# Mutating a minibinder against a Paenibacillus response regulatory domain

The starting design is a helical minibinder of 91 residues, set against a response regulatory domain-containing protein from Paenibacillus.

Target sequence: MKAILIDDELLALSYLEFQLLKMDHSILEIISKLTNPYDAIELVKHTKVDIAFIDIELPEINGIELAERLLEYNPDLKVVFITANQEYAVESFDLNAIDYIVKPIRFERLSKTMHRISEVIPSM

Starting binder: MPRLTPEERKRAEYLKAFLIVYAISVAEESREELAELGITEEDYRPYAGYDREDLAEFFRQAARRNGGLTPEEFYRRLVRELRELKRKARQ

In silico complex, binder last:
């Protein structure tokens, strides 16, 4: 699966990548780490992306709005939301996201997310 | 008028974040040097919930991936680069 990571904080992107790379690489290929939500929209217009890890707290537009806009270009896109623990995930959103993770990202929690991602890989 | 570009501002924030990770997880004595660089107690607050051993391993991996460096060598390179950016931001 081709993945993008979106967070306006560069360390958060590097740390999420670090946690993902501790797991089996055969599932995900991280093709881009993006700090600007509009760059993510441009990338999805022209590149097939299978999954996006999206920080909800982004400048200018929030990650929910970003996910909605990405889905307009790629309706099959899978979404995982990440947020600081100050937010209530369940009440705010009506998207079919795979998972919702509260920062700080921990390996054990992310492993559950990766298991759910593996369940949506087409079996033949 | 010499000012930091948007990319240089992002780089400076990235350098600060990595230096904070080092101070929290590898060498707490570096906090004094980071204070001299303008890194405040408020800057540490976002990292309060992080597992310190995970942060230490993250930093060690970053050092290895950035030239096969030890954590201390990588820290010194980051400090040097931040100082250069702060000097450029002045006139």
């Amino acid at each position: 699966m081709k993945a993008i990571l979106i967070d306006d904080e560069l360390l958060a992107l590097s740390y999420l990548e670090f946690q993902l790379l501790k797991m089996d690489h055969s599932i995900l290929e991280i093709i881009s780490k993006l700090t600007n939500p509009y760059d993510a929209i441009e990338l999805v217009k022209h590149t097939k992306v299978d999954i996006a890890f999206i920080d909800i707290e982004l400048p200018e537009i929030n990650g929910i709005e970003l996910a909605e806009r990405l889905l307009e270009y790629n309706p099959d896109l899978k979404v995982v939301f990440i947020t600081a623990n100050q937010e209530y995930a369940v009440e705010s959103f009506d998207l079919n996201a795979i998972d919702y993770i509260v920062k700080p990202i921990r390996f054990e929690r992310l492993s559950k997310t990766m298991h759910r991602i593996s369940e949506v890989i087409p079996s033949m | 008028m010499p000012r930091l570009t948007p990319e240089e501002r992002k780089r400076a924030e990235y350098l600060k974040a990595f230096l904070i990770v080092y101070a929290i997880s590898v060498a707490e004595e570096s906090r004094e040097e980071l204070a001299e660089l303008g890194i405040t107690e408020e800057d540490y607050r976002p990292y309060a919930g992080y597992d310190r051993e995970d942060l230490a391993e993250f930093f060690r991996q970053a050092a290895r991936r950035n030239g096969g460096l030890t954590p201390e060598e990588f820290y010194r390179r980051l400090v040097r680069e931040l100082r250069e950016l702060k000097r450029k931001a002045r006139q």

The binder sits mainly on its first and fourth helices. Y14, A17, F18 and V21 of helix 1 gather around target L11, joined by Y47 of helix 3. Helix 4 lies across target S14, Y15 and F18, and the loop before it reaches target P104 and R106. All structures and binding effects here are computed rather than measured, and may be mistaken.

Each mutant is made from, and compared with, the current lead, which at first is the starting design.

## 1. K10R, Y14H and F58M

After K10R, Y14H and F58M, the binder is predicted to bind far more loosely. In the lead, K10 hydrogen-bonds to target T35, Y14 rests on target L10 and L11, and F58 lies against target L11, S14, Y15 and F18. The mutant cannot be placed reliably on the target. Replacing two large aromatic side chains may undermine the hydrophobic core of the interface, but no single mutation can be blamed.

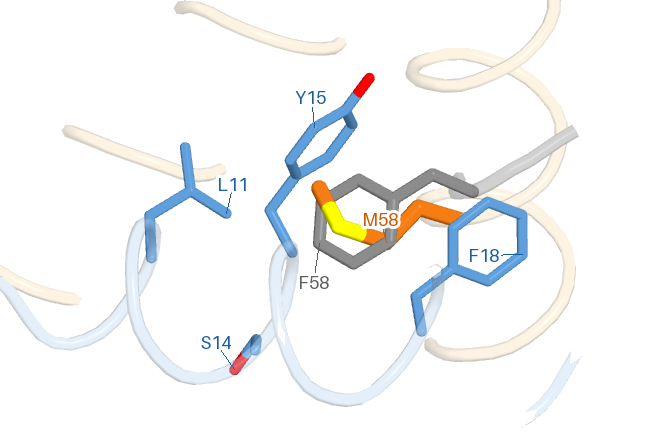
F58M beside target L11, S14, Y15 and F18, with the old side chain gray, the new one orange and target residues blue. The close-ups each come from a single predicted structure, whose polar contacts are dashed; some don't hold up in repeat predictions, and the text doesn't count them.

## 2. K10L

K10L in the binder is expected to lower affinity for the target. This helix 1 position trades its hydrogen bond to target T35 for nonpolar contact with target L10, apparently an insufficient return in this setting.

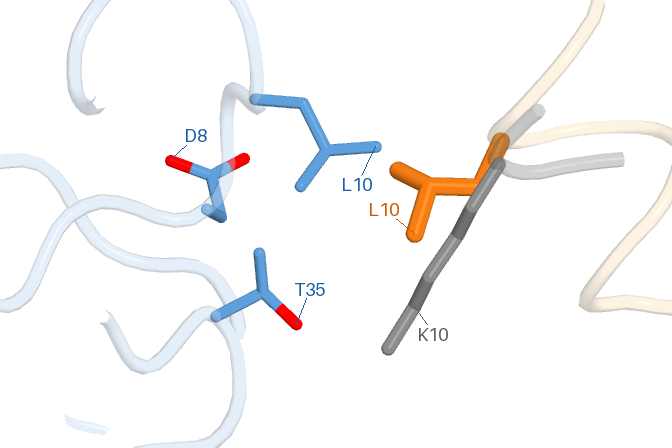
K10L with target D8, L10 and T35.

## 3. K10F

The binder bearing K10F is predicted to stick far worse than the current lead. The bond to target T35 is lost again, and the ring only grazes target D8, an acidic residue that offers little to a hydrophobic side chain.

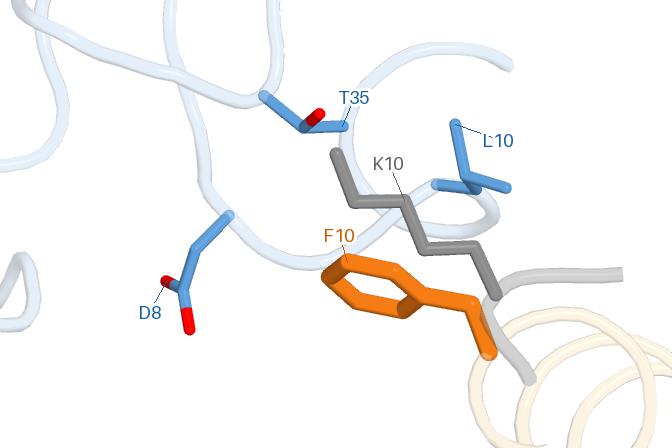
K10F with target D8, L10 and T35.

## 4. F18M, D54Q and F58L

Following F18M, D54Q and F58L, the modelled complex is much less stable. The mutations remove the ring that rests on target L11, the charge that pairs with target K22, and the central ring of helix 4. No dependable binding arrangement emerges, so the new contacts are unknown. Both this mutant and mutant 1 lack F58, which suggests, without proving, that its ring matters.

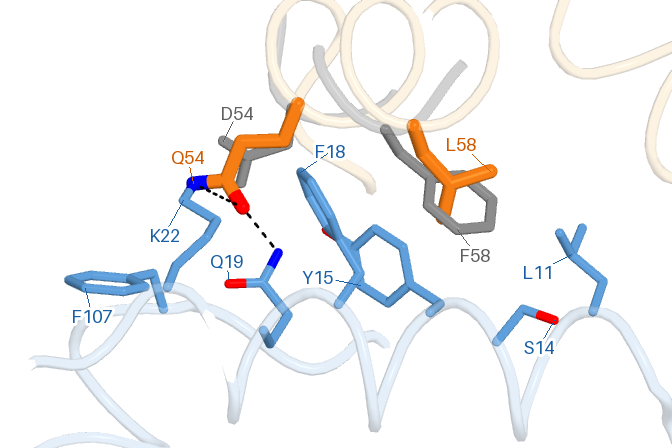
F58L and D54Q with target L11, S14, Y15, F18, Q19, K22 and F107.

## 5. E57M

After E57M, the binder is predicted to bind about as before. Glutamate and methionine both lean on target F18 from helix 4, presumably through their aliphatic stems, so added hydrophobicity brings no evident benefit. The lead keeps E57.

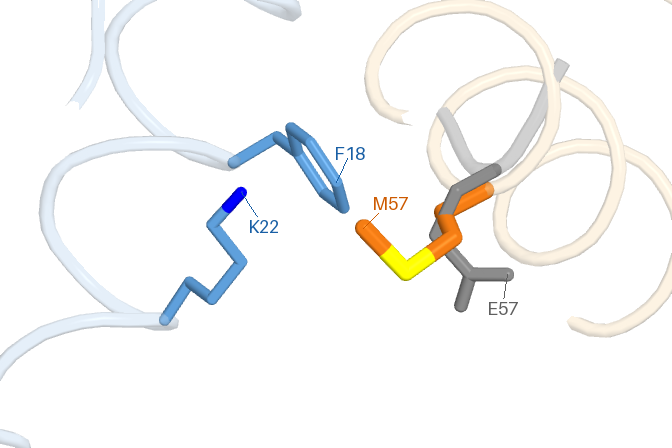
E57M with target F18 and K22.

## 6. D54E

D54E is expected to raise affinity for the target. On helix 4, aspartate forms a salt bridge with target K22, whereas glutamate hydrogen-bonds to target Q19. The charge is unchanged, so the extra methylene probably lets the carboxylate reach a better polar site. This mutant becomes the current lead.

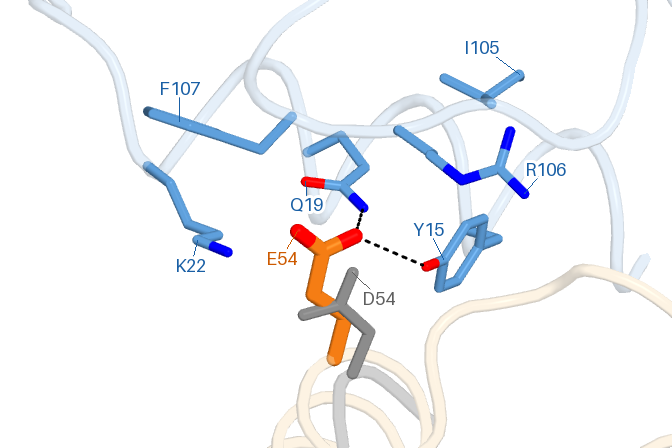
D54E with target Y15, Q19, K22 and I105 to F107.

## 7. Q61W

The binder bearing Q61W is predicted to stick better than the current lead. Glutamine, farther along helix 4, contacts target F18 alone. Tryptophan covers both target E17 and F18, and binder R65 gains a salt bridge with E17. The broad indole plausibly buries more of this surface. Q61W is carried forward with D54E.

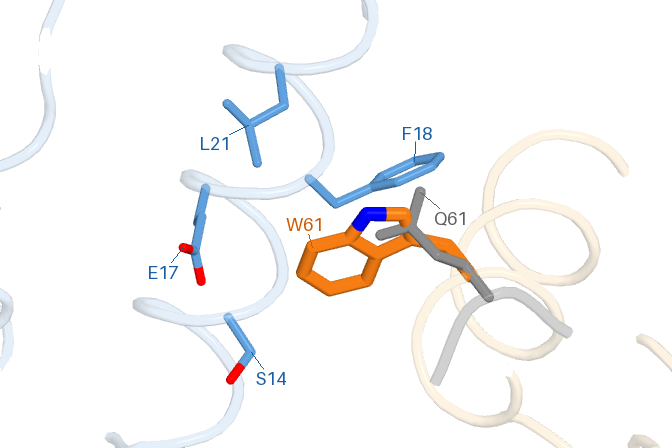
Q61W with target S14, E17, F18 and L21.

## 8. R90A

Following R90A, the computed complex is about equally stable. Neither side chain at this helix 5 position makes lasting contact with the target, which fits the lack of effect. The mutation is not kept.

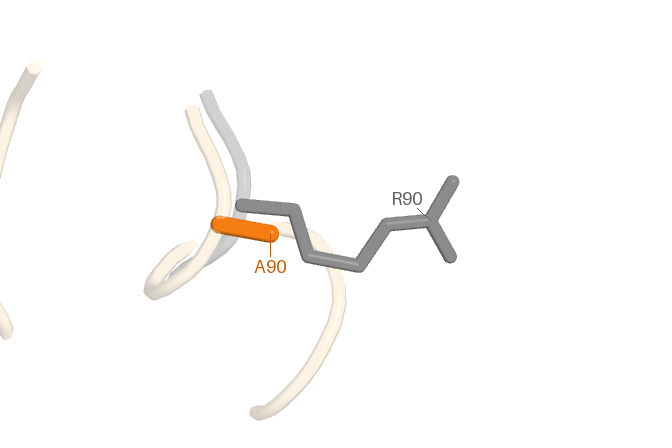
R90A, with no target residue near enough to be drawn.

## 9. D51N, E54D and W61R

After D51N, E54D and W61R, the binder is predicted to bind much more loosely. In the current lead, E54 hydrogen-bonds to target Y15, Q19 and the backbone of F107; aspartate gives these up and returns to target K22. R61 keeps contact with target F18 but not E17, and loop residue 51 loses a faint touch on target R106. Undoing both earlier gains probably explains much of the decline, although the shares cannot be separated.

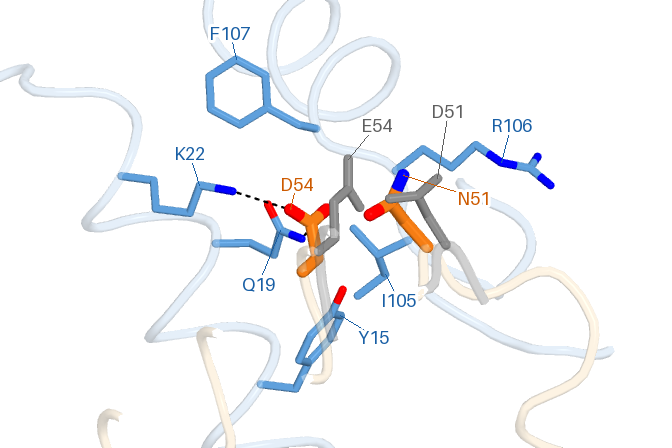
E54D and D51N with target Y15, Q19, K22 and I105 to F107.

## 10. K10L, A17G and G49D

Together, K10L, A17G and G49D are expected to raise affinity. Binder L10 again exchanges the bond to target T35 for packing on target L10, and G17 largely withdraws from target L11. In the loop, D49 preserves the backbone hydrogen bond to target R106 and adds contact with P104.

Since K10L alone is predicted to be unfavorable in the starting design, its companions or the altered helix 4 presumably make the difference. The added loop contact is one candidate, but no mutant isolates it. All three mutations enter the lead.

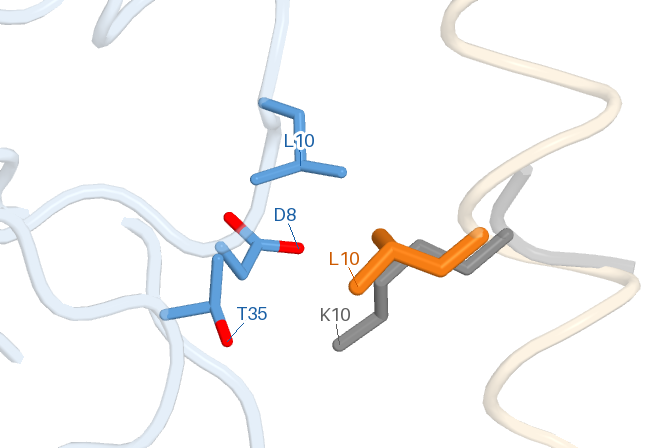
K10L with target D8, L10 and T35.

## 11. F58W

The binder bearing F58W is predicted to stick less well than the current lead. Tryptophan keeps the partners of phenylalanine and adds a hydrogen bond to target S14. Binder F18 also reaches S14, and E54 pairs with target K22. However, the bonds from Y14 to target S14 and from E54 to the target F107 backbone disappear, as does the contact of D49 with target P104. The larger ring seems to gain its contacts by unsettling its neighbors.

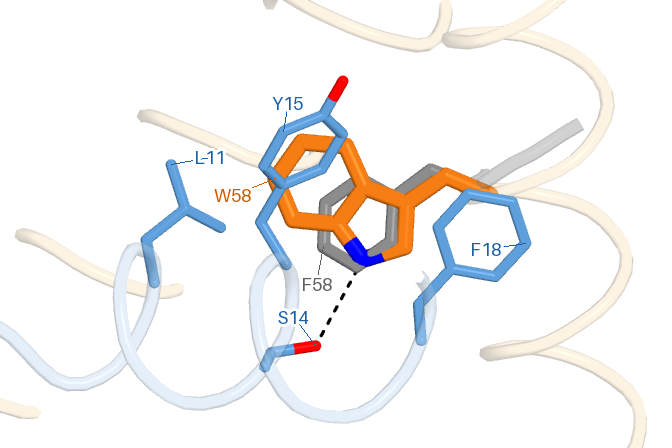
F58W with target L11, S14, Y15 and F18.

## 12. R65Y

Following R65Y, the modelled complex is about as stable as before. On helix 4, arginine pairs with target E17 but also lies near the positive charge of target K33. Tyrosine makes no persistent contact, and W61 slips off E17. Lost attraction and relieved repulsion may cancel, or the E17 contacts may simply be worth little. R65 stays.

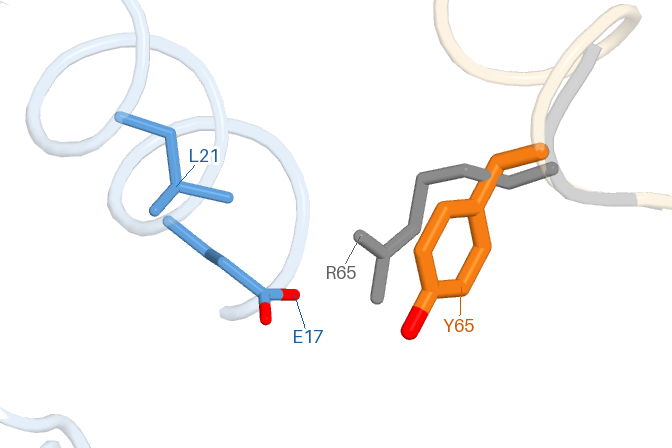
R65Y with target E17 and L21.

## 13. W61T

After W61T, the binder is predicted to bind more loosely. Threonine still touches target F18 but not E17. Binder R65 loses its interactions with target E17 and K33, and E54 its bond to target Y15. Because mutant 12 tolerates losing the E17 contacts, thinner coverage of target F18 and the diminished E54 network are the likelier causes.

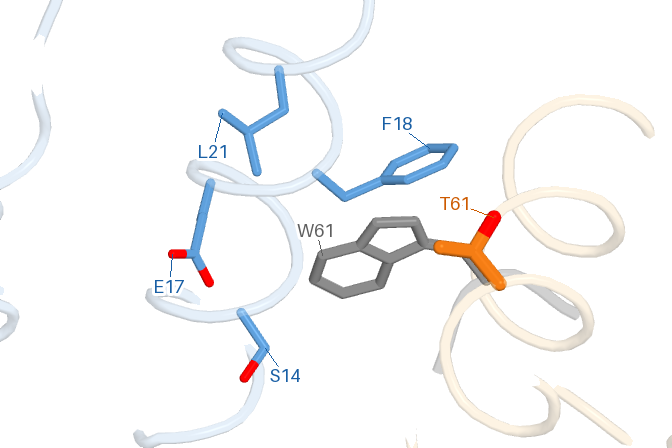
W61T with target S14, E17, F18 and L21.

## 14. Y14F, G17A and R65W

Y14F, G17A and R65W are expected to lower affinity sharply. F14 still lies on target L10 and L11 but lacks the hydroxyl that bonds to target S14. A17 restores fuller contact with L11, while W65 finds no stable partner and both it and W61 are disengaged from target E17. Similar losses are tolerated with R65Y, so suspicion falls on the missing hydroxyl or the restored methyl group, though none of the three mutations is tested alone.

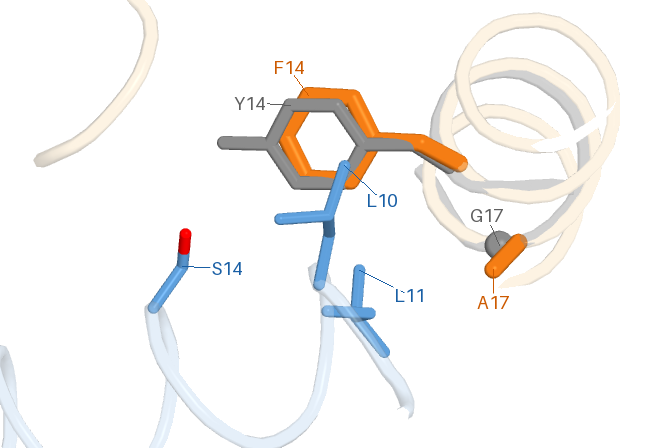
Y14F and G17A with target L10, L11 and S14.

## 15. E13R, V26I and Y44F

The binder bearing E13R, V26I and Y44F is predicted to stick about as well as the current lead. Unlike glutamate, R13 reaches from helix 1 to lie against target E9 and form a salt bridge. Positions 26 and 44 have no regular target contact before or after. The ion pair may barely repay the cost of shedding water, or the other mutations may offset it. None is kept.

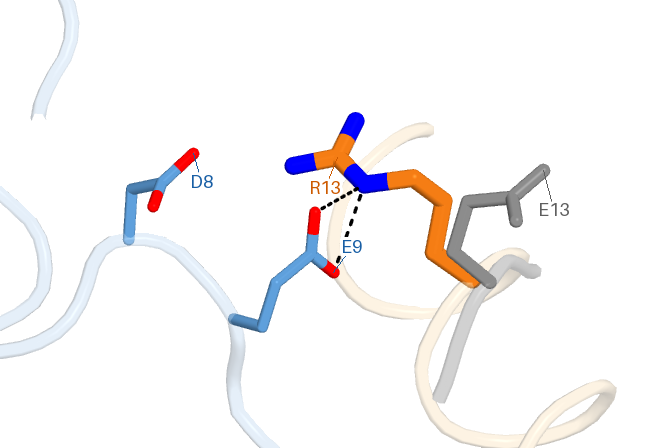
E13R with target D8 and E9.

## 16. E57P

Following E57P, the computed complex is less stable. Proline retains contact with target F18 but loses the salt bridge that E57 makes with target K22 in this lead. The bonds from Y14 to target S14 and from E54 to the target F107 backbone also vanish. Proline lacks the amide hydrogen that a helix needs, so distortion of helix 4 could explain these wider losses.

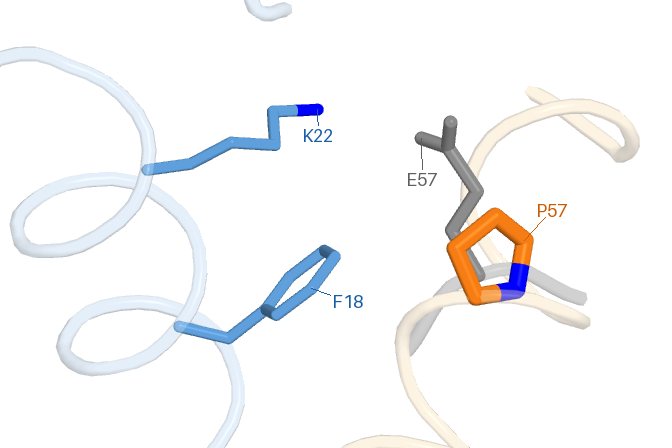
E57P with target F18 and K22.

## The resulting design

The best design is mutant 10, which carries K10L, A17G, G49D, D54E and Q61W. It is predicted to bind far better than the starting design, and its interface is modelled with confidence.

Final binder: MPRLTPEERLRAEYLKGFLIVYAISVAEESREELAELGITEEDYRPYADYDREELAEFFRWAARRNGGLTPEEFYRRLVRELRELKRKARQ

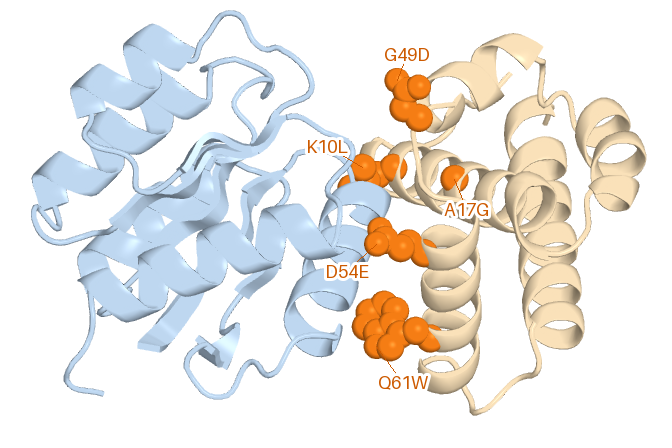
The whole final complex, with the target pale blue, the binder pale orange and side chains that differ from the start as orange spheres.

## What this target wants

The predictions favor aromatic coverage of the target surface formed by L10, L11, Y15 and F18. Binder F58 occupies the center, surrounded by Y14, F18, Y47, Y50 and the aliphatic L55. Tryptophan at 61 extends the coverage better than glutamine or threonine does.

Among polar contacts, reach appears important. Glutamate is preferred to aspartate at binder position 54, where it bonds to target Y15, Q19 and the F107 backbone. The Y14 hydroxyl is probably worth keeping for target S14. Binder L10, G17 and D49 are supported only as a set, with D49 lying against target P104 and R106.

The predictions disfavor tryptophan at 58, proline at 57, and leucine or phenylalanine at 10 as a lone change to the starting design. Positions 65 and 90 tolerate the single replacements tried. An added hydrogen bond or salt bridge does not ensure better predicted binding, especially when existing contacts are lost in making it.